# Designing a minibinder for a bacterial ArsR family transcriptional regulator

Target, the ArsR family regulator: MSKEEKIMTLHPQGKAGVNILKRRYDFIKDFFLKIVQEHGTITFEKLGDMAVDQLTESFDGKVLWYIVTVKLDLEVRGIIERIPKTSPHQLRMKN

Starting minibinder: NLPFNKELRKLSDAELESKAKTLFLKRFGDTPEAETQFNTFMDAFEGDNIYADLLIYVIEALKAGAFKGAPPVDFRVKSYEELKRLRAQ

Co-folded model of the target and the binder:
């Protein structure tokens, strides 16, 4: 069954993440990274708006919640980063 | 510009976090699962200019019984969406 595998997401400062279906994690991560890479930099708010607009019809979960969950995980894993001293905060790929 | 309680605006981010979390857990259960639900959504905005406003909105919404019947995930998403709407005014 394609739904049985799960991943425990990471959370900053050693706080507990959430155990979510890996296919949902991978789908949201792929979207997230595609958008960040295409823009070079993007505010988290704009990325969230794009995700809701583009994914709500096709995704089988609450899009914004998964976007927030995966965002924190990708930051802890060092895949994306906040650009310092930006507000609204902006994201870019961490190299 | 937001019509928030002036006393809440005097609190630090840490004090607002504590107050919001206490009310959230009171409504949704004092469990590790509920605490993780609170942390996961709120911590994505930590340090951003919207963060204090979001905490204050959550406090006021919980006191008012807003979105009654909504599960924790819906409450948090609805709270963020409504705050964005108010800030755009």
């Amino acid at each position: 069954m394609s739904k049985e595998e799960k991943i425990m997401t990471l959370h900053p400062q050693g706080k507990a993440g959430v155990n979510i279906l890996k296919r949902r994690y991978d789908f949201i991560k792929d979207f997230f990274l595609k958008i960040v890479q295409e823009h070079g930099t993007i505010t988290f708010e704009k990325l969230g708006d794009m995700a809701v607009d583009q994914l709500t019809e096709s995704f089988d979960g609450k899009v914004l919640w998964y976007i927030v969950t995966v965002k924190l995980d990708l930051e802890v894993r060092g895949i994306i980063e906040r650009i310092p001293k930006t507000s609204p905060h902006q994201l870019r790929m961490k190299n | 510009n937001l019509p928030f309680n002036k006393e809440l605006r005097k609190l630090s981010d840490a004090e607002l976090e504590s107050k919001a979390k206490t009310l959230f857990l009171k409504r949704f259960g004092d469990t590790p699962e509920a605490e993780t639900q609170f942390n996961t959504f709120m911590d994505a905005f930590e340090g951003d200019n919207i963060y204090a406003d979001l905490l204050i909105y959550v406090i006021e919404a919980l006191k008012a019984g807003a979105f009654k019947g909504a599960p924790p995930v819906d409450f948090r998403v609805k709270s963020y969406e409504e705050l964005k709407r108010l800030r755009a005014q």

All structures and outcomes here reflect how a prediction model saw the interface, and none was measured in a lab.

## Round 1

With T40->I/N49->S/P71->D/D74->E, predicted binding was stronger. On binder helix 3, T40 had touched only target T69, whereas the larger, nonpolar I40 also reached H11, V18 and L72. In the following loop, S49 kept the backbone hydrogen bond to target S87 and added a side-chain one. E74, on helix 5, preserved the salt bridge to target K62 and also lay against that lysine. Binder loop position 71 made no lasting contact before or after.

Elsewhere, binder Q37 gained a hydrogen bond to target W65, and binder K84 a salt bridge to target E45. The mutations came together, so none could be credited alone. All four went into the working design.

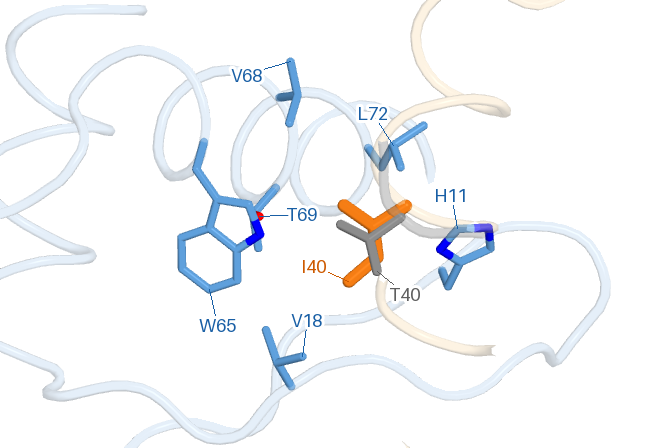
T40->I among target H11, V18, W65, V68, T69 and L72, with the old side chain in gray, the new one in orange and target residues in blue. Dashes in these pictures mark polar contacts in a single prediction; the text counts only contacts that most of the models share.

## Round 2

V77->Q reduced predicted affinity. The valine, on binder helix 5, had rested against target L64, while glutamine only grazed target K62. Binder S49 also lost its backbone hydrogen bond to target S87. A polar amide was probably a poor partner for the leucine, and the working design kept V77.

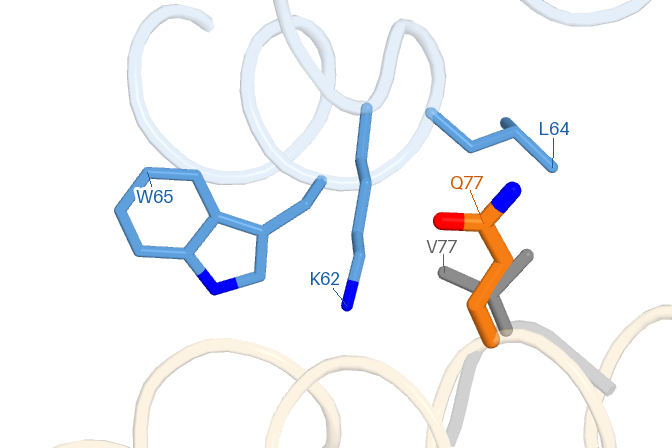
V77->Q with target K62, L64 and W65.

## Round 3

D43->K/E46->D/G47->D/S49->R was predicted to destabilize the complex severely, and the binder could no longer be placed reliably. D43, on helix 3, had formed a hydrogen bond to target H11 and a salt bridge to target K15, so a lysine there could have turned attraction into repulsion.

The other mutations fell in the loop, where E46 and G47 had lain by target R82 and S49 had bonded to target S87. Replacing glycine may have restricted the backbone, and arginine may have been crowded. Any of these could have contributed, and none was kept.

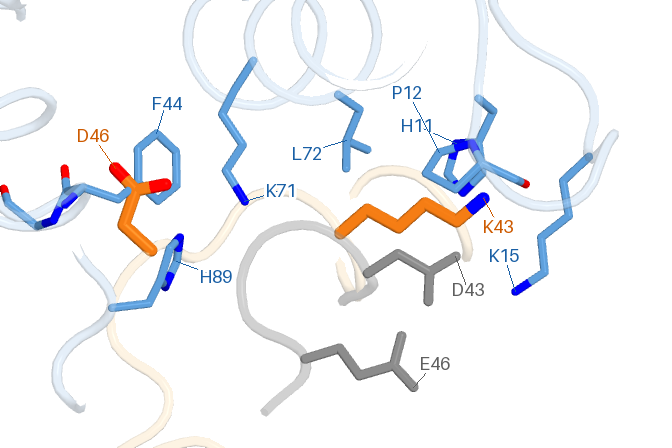
D43->K and E46->D laid onto the earlier design's pose, with target H11, P12, K15, F44, E45, K71, L72 and H89.

## Round 4

Predicted affinity fell sharply with F41->M/A44->I/Y80->W, which left no trustworthy model of the complex. Binder F41 on helix 3 and Y80 on helix 5 had both leaned on target L64. Binder A44, also on helix 3, had nestled against target V68 and L72, with its backbone hydrogen-bonded to target K71.

All three replacements were hydrophobic, so shape was the likelier problem, perhaps a branched isoleucine where only a methyl group had been. The working design stayed as it was.

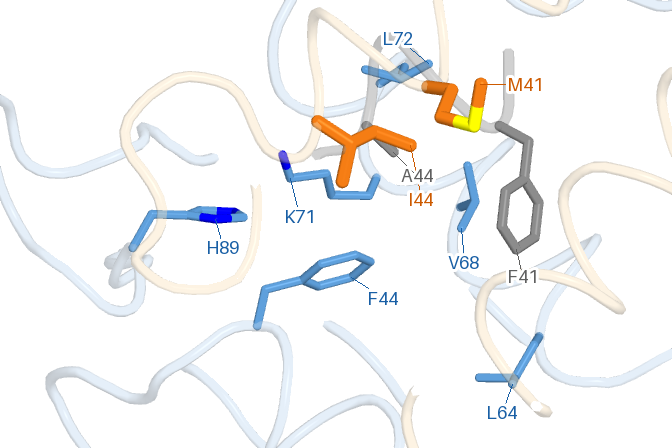
A44->I and F41->M with target F44, L64, V68, K71, L72 and H89.

## Round 5

I40->V/F41->L/A44->K also made predicted binding far weaker, with no dependable placement of the binder. On helix 3, valine shortened the side chain facing target H11, V18, T69 and L72, and leucine removed the aromatic ring beside target L64. Lysine put a long, charged side chain by target V68 and L72, close to target K71. That seemed the poorest chemical match, though the round did not isolate it. The set was dropped.

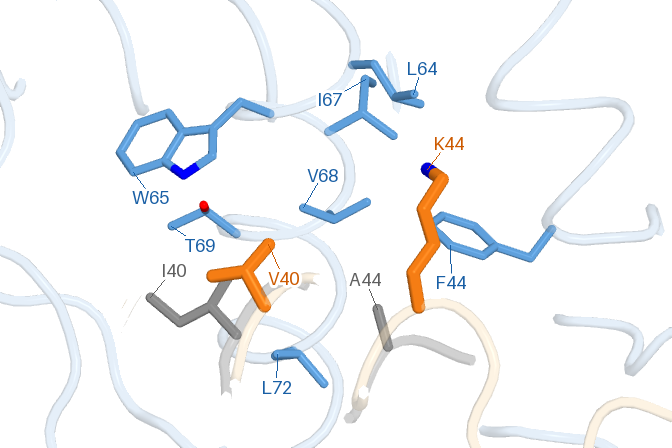
A44->K and I40->V laid onto the earlier design's pose, with target F44, L64, W65, I67, V68, T69 and L72.

## Round 6

The combination D43->S/D48->H/Y80->F was expected to reduce affinity greatly, and its position on the target was too uncertain to read contacts from. Serine could not reproduce the salt bridge from binder D43 to target K15. In the loop, binder D48 had sat against target P88 and hydrogen-bonded to both the backbone and side chain of H89, an arrangement that a bulkier, mostly neutral histidine might not sustain.

Y80->F, next to target L64, removed only a hydroxyl, which made the lost carboxylates the more obvious suspects. Nothing was carried forward.

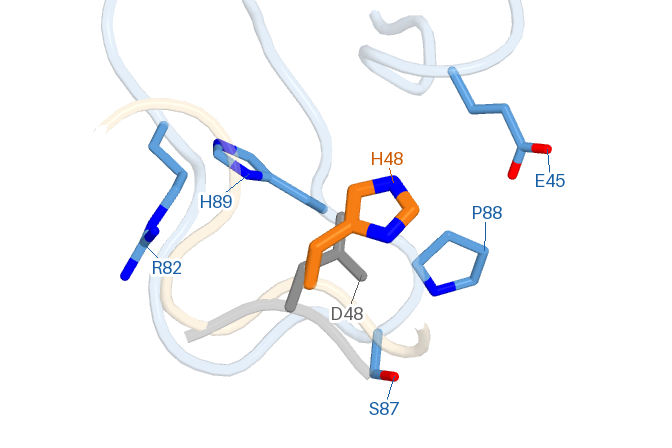
D48->H with target E45, R82, S87, P88 and H89.

## Round 7

F45->Y/D48->H/S49->Y/V77->F brought another large drop in predicted affinity and no credible binding arrangement. Binder F45, at the end of helix 3, had contacted target F44 and V68, and tyrosine added a hydroxyl in that nonpolar setting. Rings also replaced the compact binder residues D48, S49 and V77, which had met target P88 and H89, S87, and L64, respectively.

D48->H had now appeared in two poorly scoring sets, which was suggestive but did not establish it as the cause. The working design was unchanged.

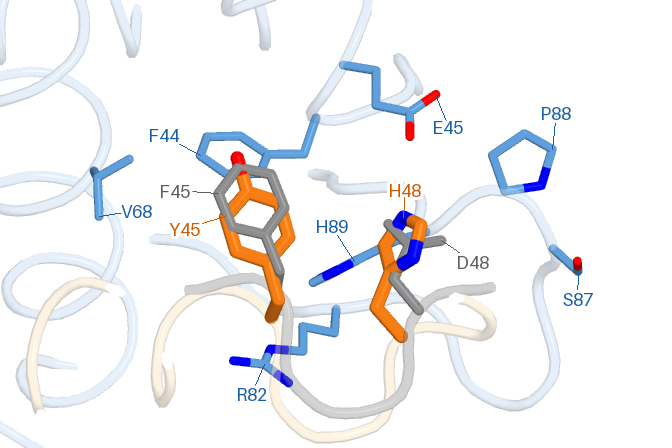
D48->H and F45->Y with target F44, E45, V68, R82, S87, P88 and H89.

## Round 8

Reverting one position with I40->T left predicted affinity about the same. Threonine held on to target V18 and T69 but gave up H11 and L72. Binder F41 and V77 picked up contact with target W65, while the hydrogen bonds from binder Q37 to target W65 and binder D48 to the target H89 side chain disappeared.

Despite its wider reach, isoleucine alone therefore seemed unlikely to explain the gain in round 1. The working design retained I40.

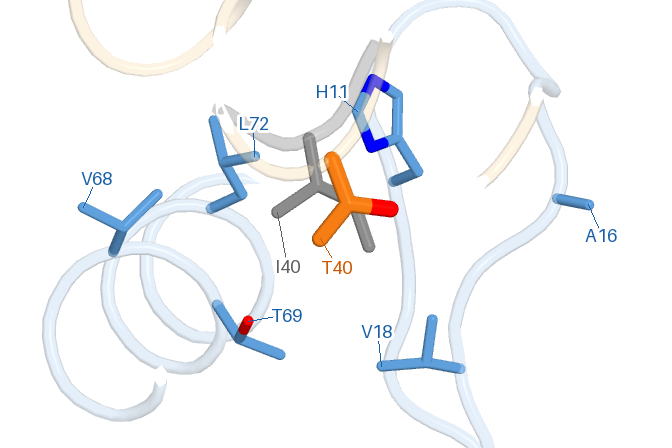
I40->T with target H11, A16, V18, V68, T69 and L72.

## Round 9

A44->F by itself was predicted to destabilize the complex drastically, leaving the binder without a well-defined position. The alanine had fitted against target V68 and L72, close enough for its backbone to bond to target K71. A phenyl ring presumably had no room there and would have pushed helix 3 away.

Crowding would also fit the isoleucine and lysine variants of rounds 4 and 5, although those carried other mutations. A44 stayed.

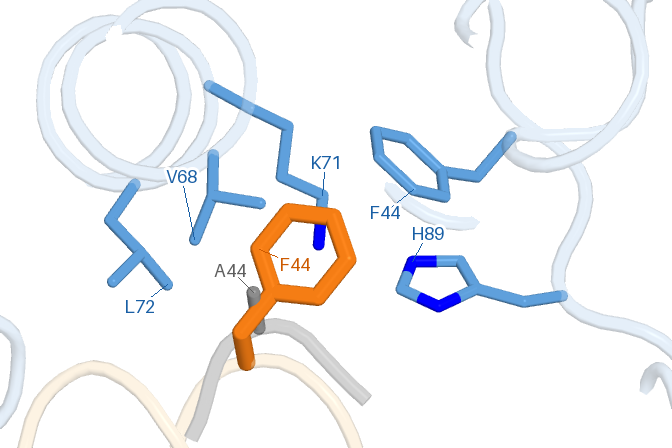
Binder A44->F with target F44, V68, K71, L72 and H89.

## Round 10

V58->F/K68->E/V73->I made no appreciable difference to predicted binding. Binder positions 58, on helix 4, and 68, in a loop, had no persistent target contact in either form. On helix 5, I73 touched target K62 and W65 just as valine had, so the extra carbon found no new partner. Binder E74 stopped lying against target K62. These mutations were not adopted.

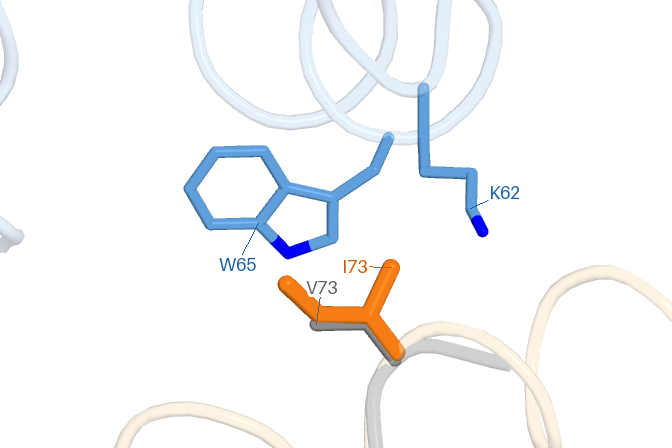
V73->I with target K62 and W65.

## Round 11

Predicted affinity also held steady with V73->A. The shorter side chain still met target W65 but no longer reached K62, while binder I40 gained contact with target V68 and binder V77 with target W65. Together with round 10, this suggested that position 73 accepted nonpolar side chains of different sizes. The working design kept valine.

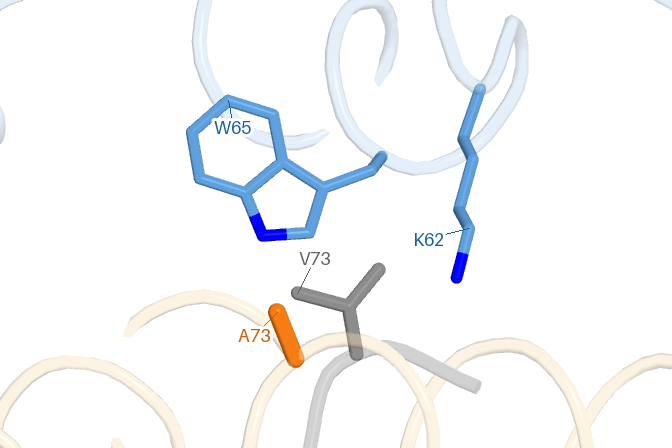
V73->A with target K62 and W65.

## Round 12

I40->V was expected to leave affinity essentially unchanged. Valine maintained contact with target H11 and T69 and lost V18 and L72. Threonine, valine and isoleucine, all branched at the beta carbon, thus performed similarly at this helix 3 site. The result also pointed toward F41->L or A44->K as the source of the loss in round 5. I40 remained.

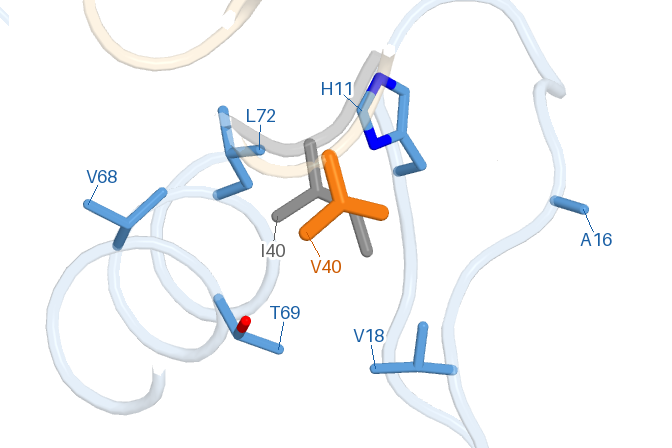
I40->V with target H11, A16, V18, V68, T69 and L72.

## Round 13

With F45->D, predicted binding was much weaker, and no reliable complex emerged. The binder's phenylalanine had covered target F44 and V68. Aspartate removed that broad nonpolar surface and brought a negative charge to a hydrophobic patch near target E45, and either effect could have been costly. The mutation was discarded.

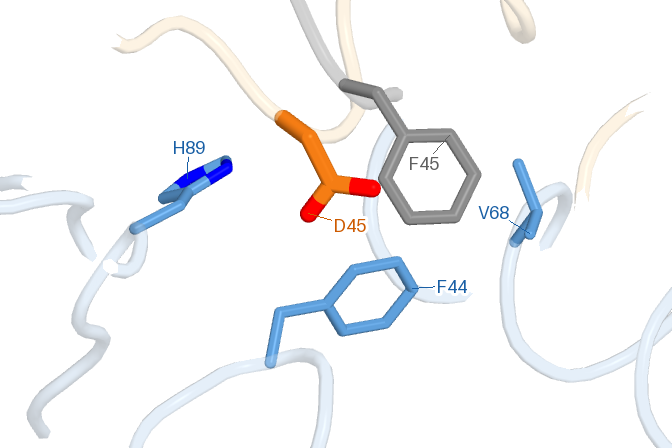
Binder F45->D with target F44, V68 and H89.

## Round 14

R76->H was expected to enhance affinity. The arginine, on binder helix 5, had only brushed target W65, and histidine made no consistent target contact. The differences appeared on helix 3, where binder I40 gained contacts with target G17, W65 and V68, and binder Q37 lost its hydrogen bond to W65.

Removing the long, charged side chain may have let the binder settle differently around W65, but the contacts at position 76 did not explain the gain. H76 entered the working design.

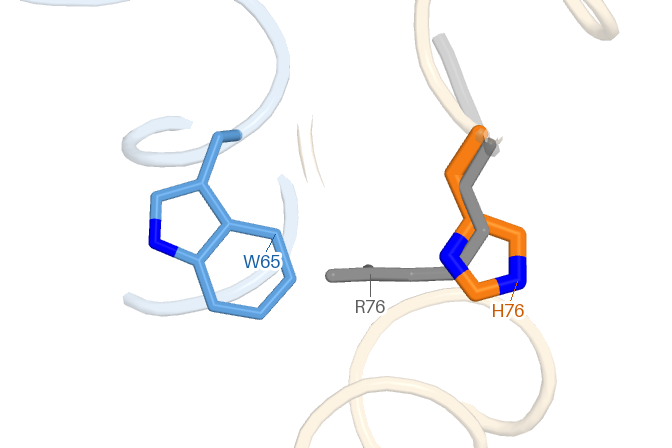
R76->H with target W65.

## Round 15

Predicted affinity increased with F45->W/K68->P/H76->L. Binder W45 kept the contact with target F44 and traded V68 for target E45, while binder A44 lost a contact with target F44. Neither P68 in the binder loop nor L76 on helix 5 touched the target consistently, and nor had the residues they replaced.

The larger indole was a plausible contributor, since it preserved an aromatic partner for target F44. However, proline could have stiffened its loop and leucine could have favored the helix, so the credit could not be assigned. All three joined the working design.

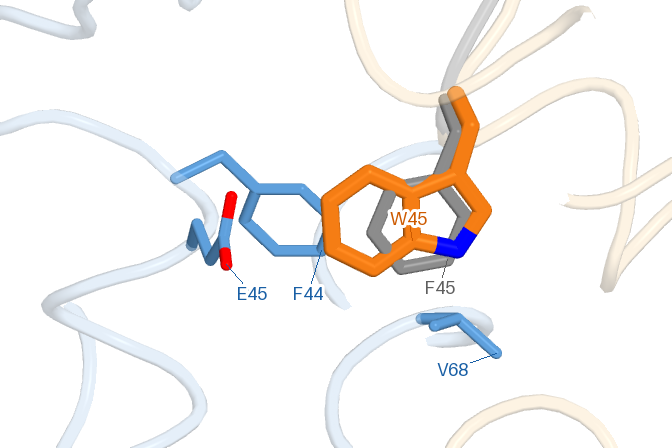
Binder F45->W with target F44, E45 and V68.

## Round 16

S49->Q neither strengthened nor weakened predicted binding noticeably. Glutamine preserved the backbone hydrogen bond to target S87 and added contact with target P88. With its polar bond coming from the main chain, this loop position apparently had room for a longer neutral side chain. S49 was retained.

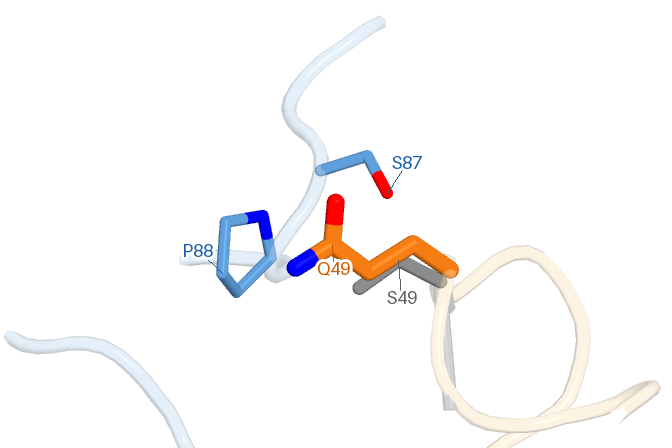
S49->Q with target S87 and P88.

## The final design and what the target favors

The best design overall came from round 15 and carried T40->I/F45->W/N49->S/K68->P/P71->D/D74->E/R76->L relative to the start. Its predicted binding was far stronger than the starting design's, and its interface was modelled with confidence.

Final sequence: NLPFNKELRKLSDAELESKAKTLFLKRFGDTPEAETQFNIFMDAWEGDSIYADLLIYVIEALKAGAFPGADPVEFLVKSYEELKRLRAQ

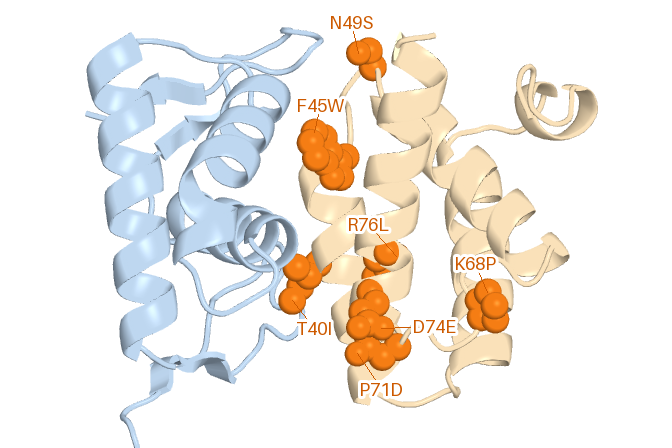
The whole final complex, with the target in pale blue, the binder in pale orange and side chains that differ from the start as orange spheres.

The predictions favored a close hydrophobic fit between binder helix 3 and target F44, L64, W65, V68, T69 and L72. The clearest preferences were for a small residue at binder position 44, where alanine sat against target V68 and L72, and phenylalanine or tryptophan at 45, facing target F44. Binder F41 contacted target L64, W65 and V68, though it was never varied alone. Position 40 accepted isoleucine, valine or threonine.

Around that core, the better models retained binder D43 for target H11 and K15, and binder D48 for target P88 and H89. Evidence for both aspartates came only from combined mutations. The backbone of the binder loop bonded to target R82 and S87, with serine or glutamine serving at 49.

On helix 5, the predictions favored valine over glutamine at 77, beside target L64, and histidine over arginine at 76, with leucine also present in the best design. Position 73 tolerated alanine through isoleucine. Binder Y80 against target L64, E74 against target K62, and K84 paired with target E45 and D49 completed that side, without being tested individually.

The changes the predictions most clearly argued against were bulk at binder position 44, a negative charge in place of the ring at 45, and a polar amide at 77. Sets that removed D43 or D48 also fared poorly, making both worth preserving.